Side-chain preferences of a minibinder against bacterial dihydrofolate reductase

The surface of bacterial dihydrofolate reductase covered by the binder comprised two helical segments and their adjoining loops, where leucine, valine, phenylalanine and proline lay among arginines and other polar residues. The binder was a helical miniprotein of 63 residues. All structures and binding effects described here were computed, and none was measured.

The target sequence was: MTADAPTENGGPRTEHALPPLALVAAMSLNRVIGRLGELPWHEPEDLRHFRDLTVGHAVIMGRKTFDVLGKPLPRRRNLIITRKPDWTSEGCEVFADLASAIAAARTTDAEPRIIGGGEIYAQALPLATIIHLTVIGIQVEGDAFFPELDDKVWRERERRGSGHLAFRTLERVGTGS

The starting binder sequence was: SNKWEKLLERVKKFEKENKDIGKIYWNAFKITARKFVEALEKGDEKKLEKHAKFLEAFIDLLS

Folding the sequences together gives this model.
Amino acid sequence: MTADAPTENGGPRTEHALPPLALVAAMSLNRVIGRLGELPWHEPEDLRHFRDLTVGHAVIMGRKTFDVLGKPLPRRRNLIITRKPDWTSEGCEVFADLASAIAAARTTDAEPRIIGGGEIYAQALPLATIIHLTVIGIQVEGDAFFPELDDKVWRERERRGSGHLAFRTLERVGTGS
Amino acid sequence: SNKWEKLLERVKKFEKENKDIGKIYWNAFKITARKFVEALEKGDEKKLEKHAKFLEAFIDLLS
């Protein structure tokens, strides 16, 4: 990532930005995204929101998140990251690391979707350009969390409320974070 | 055959077609399906609507 400022004043400008990469996540007020391998809430509007954001895209997830879903998501390329040797699942593409999963996803998808879990979100965050983040207005105990976001890097572009749900769209506002 | 009975048929079909996949991730679905059946037996319309929304969204996500 190169930060240049090309202008008509003779200085080069930055022609490169991070390639599009979206995180899609739902979390509690205290940033919980999971508890004991289960969903900590039952929010149908968020499930439909998630489907709408992911259908037609490559979805990248850790193996533990795949275990929560239990099957590949239909009408999406399912790219699973795991360190387990020889782990496979029908209908899924398997990778040892995030970089290889993203590279594979980009062969068919200009903006792949990272869908969890917490470790994968944390690894992807420095590479991401947009976050679709649902905040559920509860506090719950959990053992998996969405990473803290730096307000200097991430700006809320849009927000839509629905009951105790907030559907936020955050975009990266700087380079080199 | 009303809308709740049609949804129950979808739930039973989905369970049958998916019983060999992802037993761990089914906890929320199975619990909600059981509560939906209980609400049917009691005629509890508010609970029927609540649980139906989740079951339909879940089935649509994985169908």

Each round applied mutations to the current lead, the best design up to that point, which at first was the starting binder.

The first round put aspartate in place of Tyr25, leucine in place of Ala28 and glutamine in place of Leu61. Tyr25 had rested on target Val68 and Leu69, and Ala28 had grazed His42. Leu61 had nestled against target Phe50, Arg51 and Leu73, with a backbone hydrogen bond to Arg76. The variant's predicted grip was looser than before. No reliable pose emerged; polar groups probably suited these hydrophobic contacts poorly, although no single mutation could be blamed.

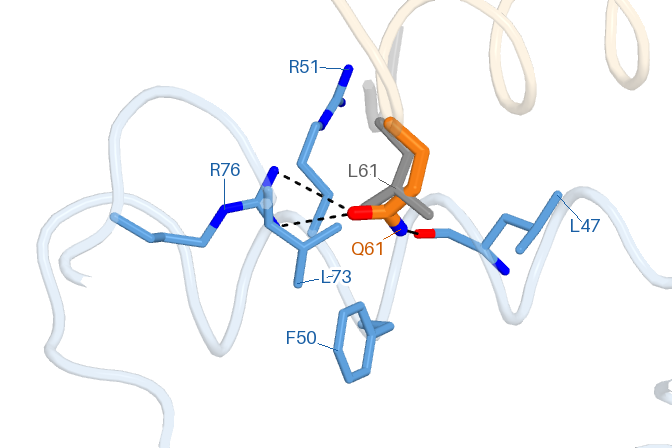
Glutamine in place of Leu61 near target Phe50, Arg51 and Leu73, with the old side chain gray, the new one orange and target residues blue. These views use one predicted model apiece and draw its polar contacts as dashes; the text follows the consensus of the predictions, so the two can differ.

The second round combined threonine in place of Ala28, glutamate in place of Leu61 and isoleucine in place of Leu62. Ala28 and Leu61 had made the contacts just described, while Leu62 had touched target Lys71 and formed a backbone hydrogen bond with it. The binder was predicted to hold on more loosely than the current lead. Its placement was uncertain, but a charge beside target Phe50 and Leu73 was one plausible cost.

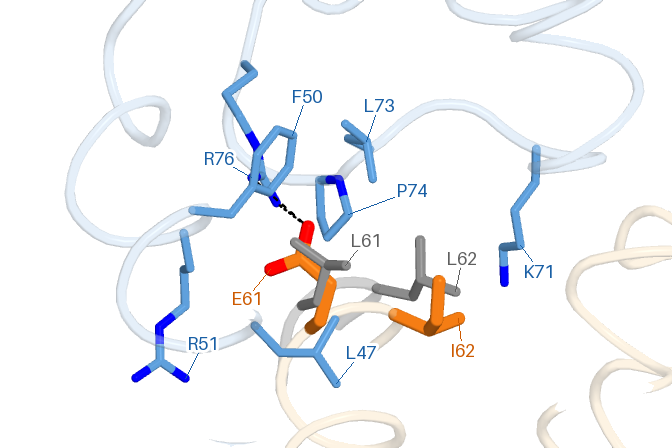
Glutamate in place of Leu61 and isoleucine in place of Leu62, with target Phe50, Lys71 and Leu73.

The third round introduced aspartate in place of Ile21, valine in place of Phe54 and tyrosine in place of Ala57. On the target, Ile21 had contacted Gly70 and Lys71, Phe54 had covered His42 and Leu47, and Ala57 had fitted against Pro44, Leu47 and Arg48. Predicted affinity probably sank below that of the current lead. Without a dependable pose, crowding by the tyrosine and lost packing at the other positions remained conjectures.

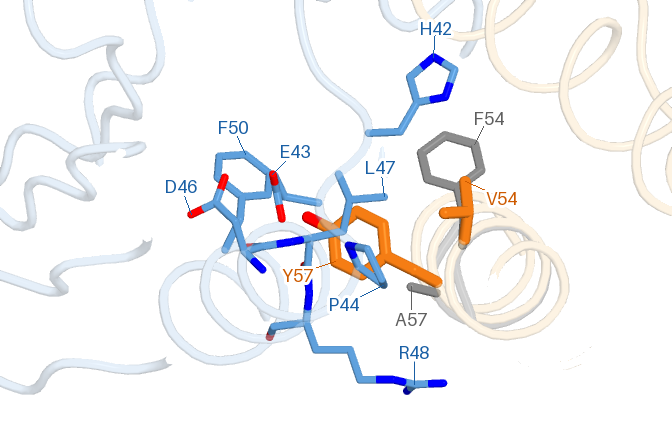
Tyrosine in place of Ala57 and valine in place of Phe54, laid onto the earlier pose beside target His42, Pro44, Leu47 and Arg48.

The fourth round placed histidine at Asn27, which had no consistent target contact, and valine in place of both Leu61 and Ser63. Leu61 had occupied the patch around target Phe50, whereas the terminal serine had only brushed Pro74 and Arg75. Next to the current lead, the variant was predicted to bind worse. Its contacts were unresolved, though valine may have been too short to replace the leucine.

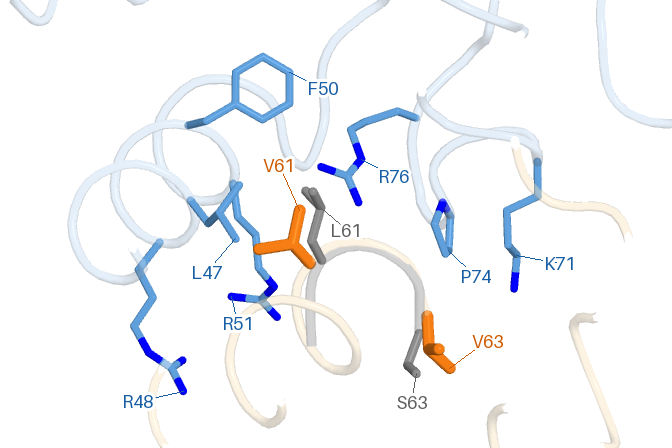
Valine in place of Leu61 and Ser63, laid onto the earlier pose beside target Phe50, Arg51, Pro74 and Arg76.

The fifth round tested leucine in place of Phe54, the third-helix residue lying over target His42 and Leu47. The modelled grip was neither appreciably tighter nor looser, and the mutation was not retained. Leu54 met target His42 and Pro44, binder Phe58 gained contact with His42 and Leu47, and binder Leu62 lost its packing against Lys71. The nearby Phe58 ring apparently compensated for the smaller side chain.

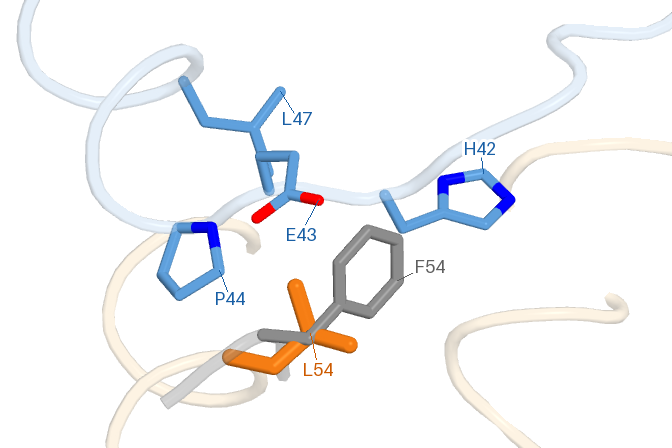
Leucine in place of Phe54, with target His42, Pro44 and Leu47.

The sixth round put glutamate in place of Leu62, which had leaned on target Lys71 from the end of the third helix. The binder was expected to hold on more loosely than the current lead, and could not be placed with confidence. Although glutamate can pair with lysine, nonpolar contact seemed to matter more here.

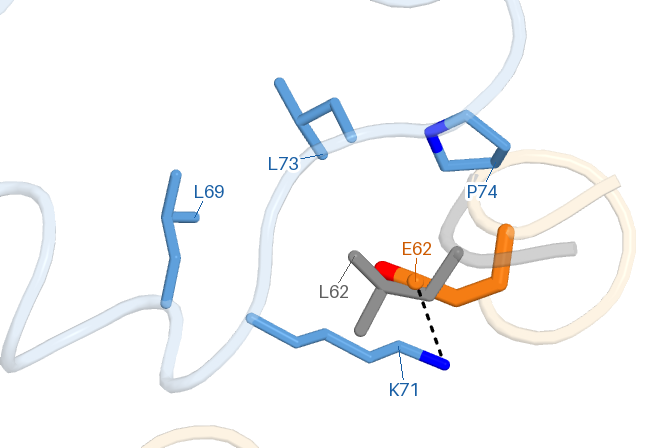
Glutamate in place of Leu62, with target Leu69, Lys71 and Leu73.

The seventh round examined glutamine in place of Asp60, a third-helix residue that had formed a salt bridge with target Arg48 and a backbone hydrogen bond to Arg51. Computed affinity probably fell below that of the current lead. No trustworthy pose resulted, but a neutral amide cannot form a salt bridge, which suggested that the negative charge mattered.

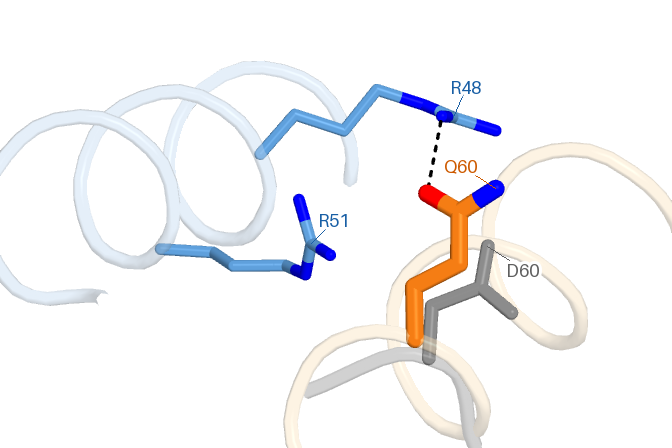
Glutamine in place of Asp60, with target Arg48 and Arg51.

The eighth round put isoleucine in place of Leu61, the third-helix contact for target Phe50, Arg51 and Leu73. Compared with the current lead, predicted binding was worse, and the pose was uncertain. Because the two residues are equal in size and similarly hydrophobic, shape was the likely cause: isoleucine branches closer to the backbone, packs differently and favors a helix less.

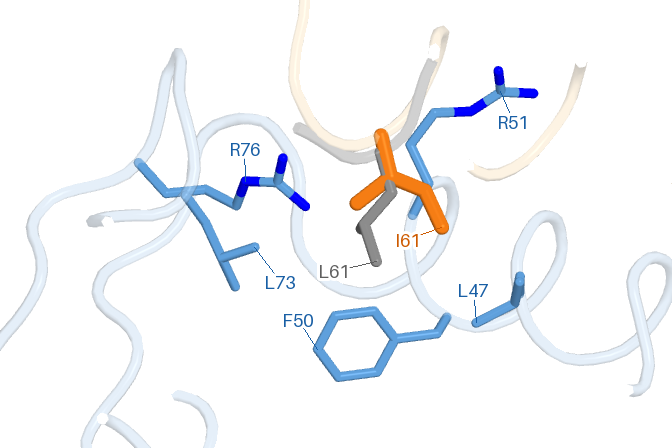
Isoleucine in place of Leu61, with target Phe50, Arg51 and Leu73.

The ninth round introduced tyrosine in place of Asn18, a loop residue hydrogen-bonded to target Lys71. The predicted grip loosened, and no clear binding arrangement emerged. The bulky ring may have been unable to reproduce the short amide's hydrogen bond.

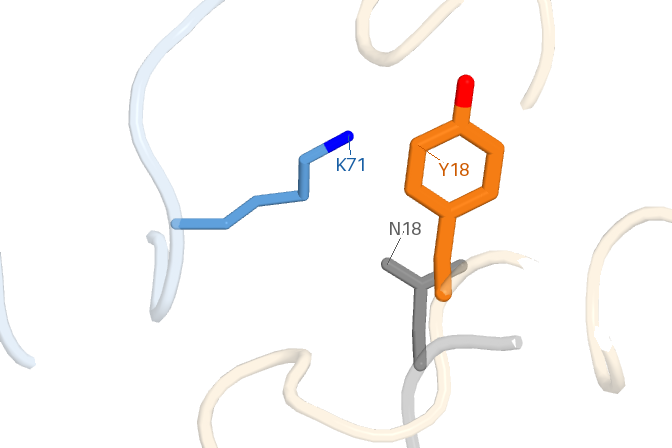
Tyrosine in place of Asn18, with target Lys71.

The tenth round tried serine in place of Ala57, which had sat on the third helix against target Pro44, Leu47 and Arg48. The binder was predicted to hold on less tightly than the current lead. Its contacts could not be assigned, but a hydroxyl in this largely nonpolar spot might have shed water without gaining a hydrogen bond in return.

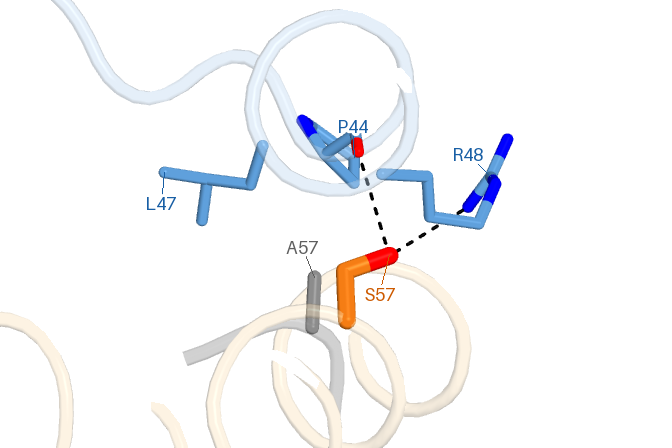
Serine in place of Ala57, with target Pro44, Leu47 and Arg48.

The eleventh round put phenylalanine in place of Tyr25, the second-helix residue resting on target Val68 and Leu69. Predicted affinity probably rose far above that of the current lead, which this variant replaced. Phe25 kept those contacts and reached target Leu39, while binder Trp26 gained a hydrogen bond to the backbone of Leu69. Removing the hydroxyl presumably let the ring settle among hydrophobic side chains without burying a polar group.

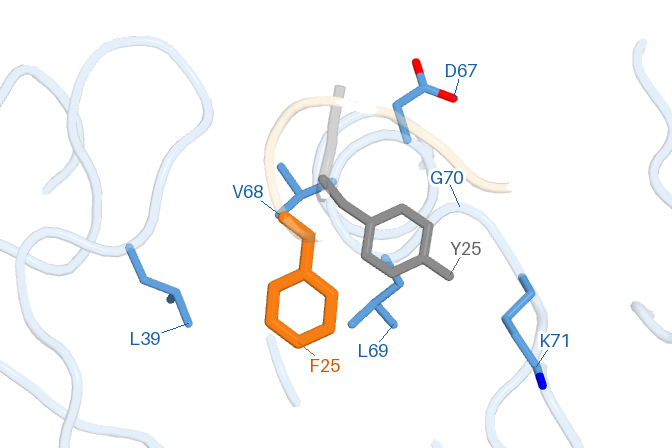
Phenylalanine in place of Tyr25, with target Leu39, Val68 and Leu69.

The twelfth round combined serine in place of Ile31, valine in place of Phe58 and phenylalanine in place of Leu62. Ile31 had made no persistent contact, Phe58 had skimmed target Leu47, and Leu62 had formed a backbone hydrogen bond to Lys71. Next to the current lead, the variant was predicted to bind better, and all three mutations were carried forward.

Ser31 and Val58 stayed as peripheral as their predecessors, whereas Phe62 lay against target Leu69, Lys71 and Leu73. Binder Asp20 gained packing and a salt bridge with Lys71, and binder Gly22 formed a hydrogen bond with Leu69, backbone to backbone. The Trp26 hydrogen bond disappeared, as did the contacts of binder Ile21 with target Gly70 and binder Ala57 with target Arg48. Broader packing by Phe62 was a plausible explanation, but no variant isolated it.

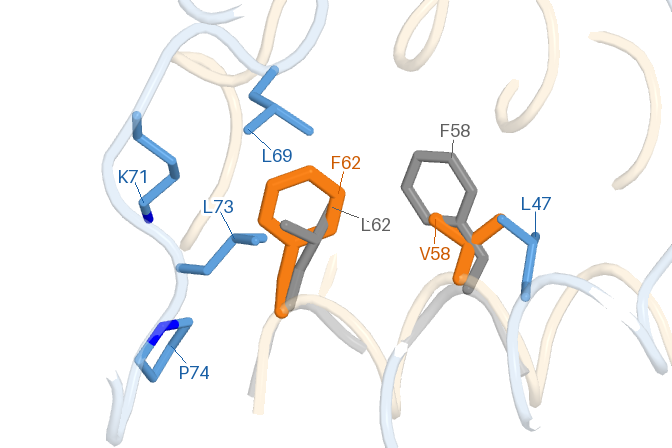
Phenylalanine in place of Leu62 and valine in place of Phe58, with target Leu47, Leu69, Lys71 and Leu73.

The thirteenth round returned to leucine in place of Phe54, which still covered target His42 and Leu47. The predicted grip was essentially unchanged, and phenylalanine stayed. Leu54 again exchanged Leu47 for Pro44, binder Ile24 and Ala28 gained contact with target His42, and Ile24 left target Gly37. Since Phe58 was now absent, this tolerance seemed to reflect general repacking rather than any one neighbor.

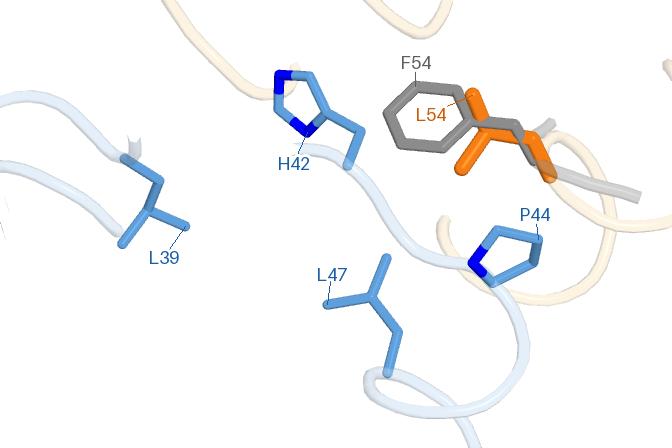
Leucine in place of Phe54, with target Leu39, His42, Pro44 and Leu47.

The fourteenth round put aspartate in place of Glu17, a first-helix residue in marginal contact with target Lys71. The binder was expected to hold on about as tightly as the current lead, which was kept. Asp17 was equally marginal, so shortening the side chain while preserving its charge probably altered little.

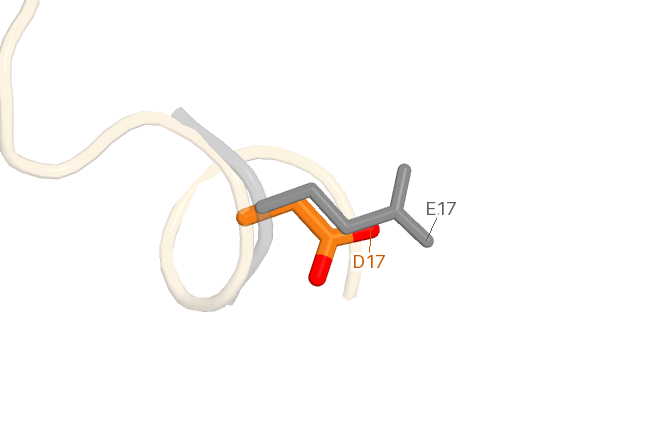
Aspartate in place of Glu17, with no target residue near enough to be drawn.

The fifteenth round tested glycine in place of Ile24, which had pressed against target Gly37, Glu38 and Leu39 from the second helix. Computed affinity probably climbed, and the variant became the current lead. Gly24 made only glancing contact with target Glu38 and His42, while binder Ala28 settled against His42. Removing bulk may have let the helix sit closer, although the contacts alone did not explain the gain.

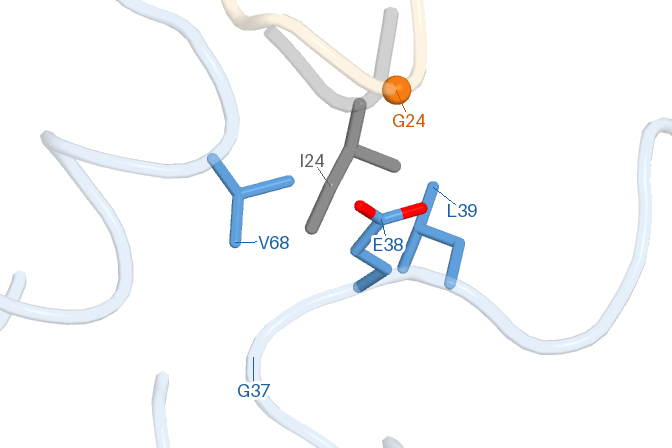
Glycine in place of Ile24, with target Gly37, Glu38 and Leu39.

The sixteenth round introduced threonine in place of Asp20, tryptophan in place of Gly22 and isoleucine in place of Phe62. These had supplied, respectively, the salt bridge to target Lys71, the backbone hydrogen bond to Leu69, and packing against Leu69, Lys71 and Leu73. Beside the current lead, predicted binding was far worse, and the mutations were dropped. Thr20 made no lasting contact, while Trp22 kept the backbone bond and lay against Leu69 and Leu73. Ile62 touched target Lys71 and Pro74, and binder Leu61 gained contact with Arg51. The lost salt bridge and the rearranged aromatic packing may both have contributed.

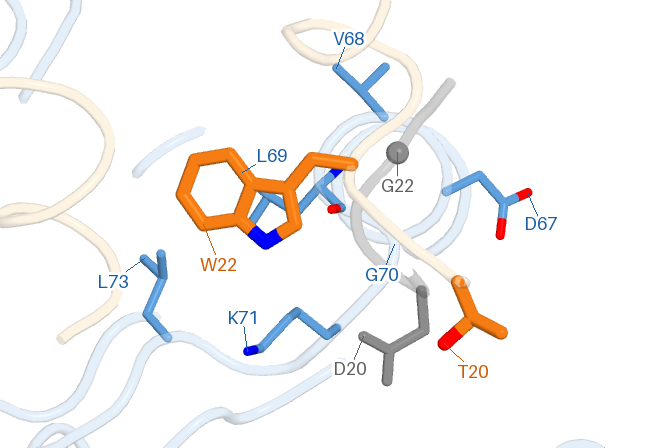
Tryptophan in place of Gly22 and threonine in place of Asp20, with target Leu69, Lys71 and Leu73.

The best design overall came from the fifteenth round and was predicted to bind far better than the start, through a confidently modelled interface. It differed from the start in carrying Gly24, Phe25, Ser31, Val58 and Phe62.

Its sequence was: SNKWEKLLERVKKFEKENKDIGKGFWNAFKSTARKFVEALEKGDEKKLEKHAKFLEAVIDLFS

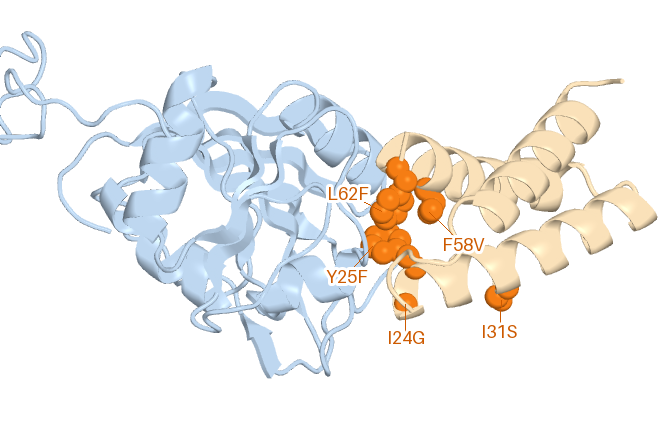
The whole final complex, with the target pale blue, the binder pale orange and side chains that differ from the start as orange spheres.

Taken together, the predictions favored a hydrophobic center with closely matched shapes. The clearest preference was for phenylalanine at binder position 25, which finally lay against target Leu39, Leu47, Val68 and Leu69. Leucine at 61 suited target Phe50 and Leu73, and alanine at 57 suited Pro44 and Leu47. Phenylalanine at 62 spanned target Leu69, Lys71 and Leu73, though its support came only from combined mutations. Position 54 accepted phenylalanine or leucine, and glycine was preferred to isoleucine at 24.

Around this center, the predictions favored polar partners for the target's basic residues: binder Asp60 for Arg48, and binder Asn18 and probably Asp20 for Lys71. They disfavored a hydroxyl at 25 or 57, isoleucine at 61, glutamate at 62, tyrosine at 18 and loss of the negative charge at 60.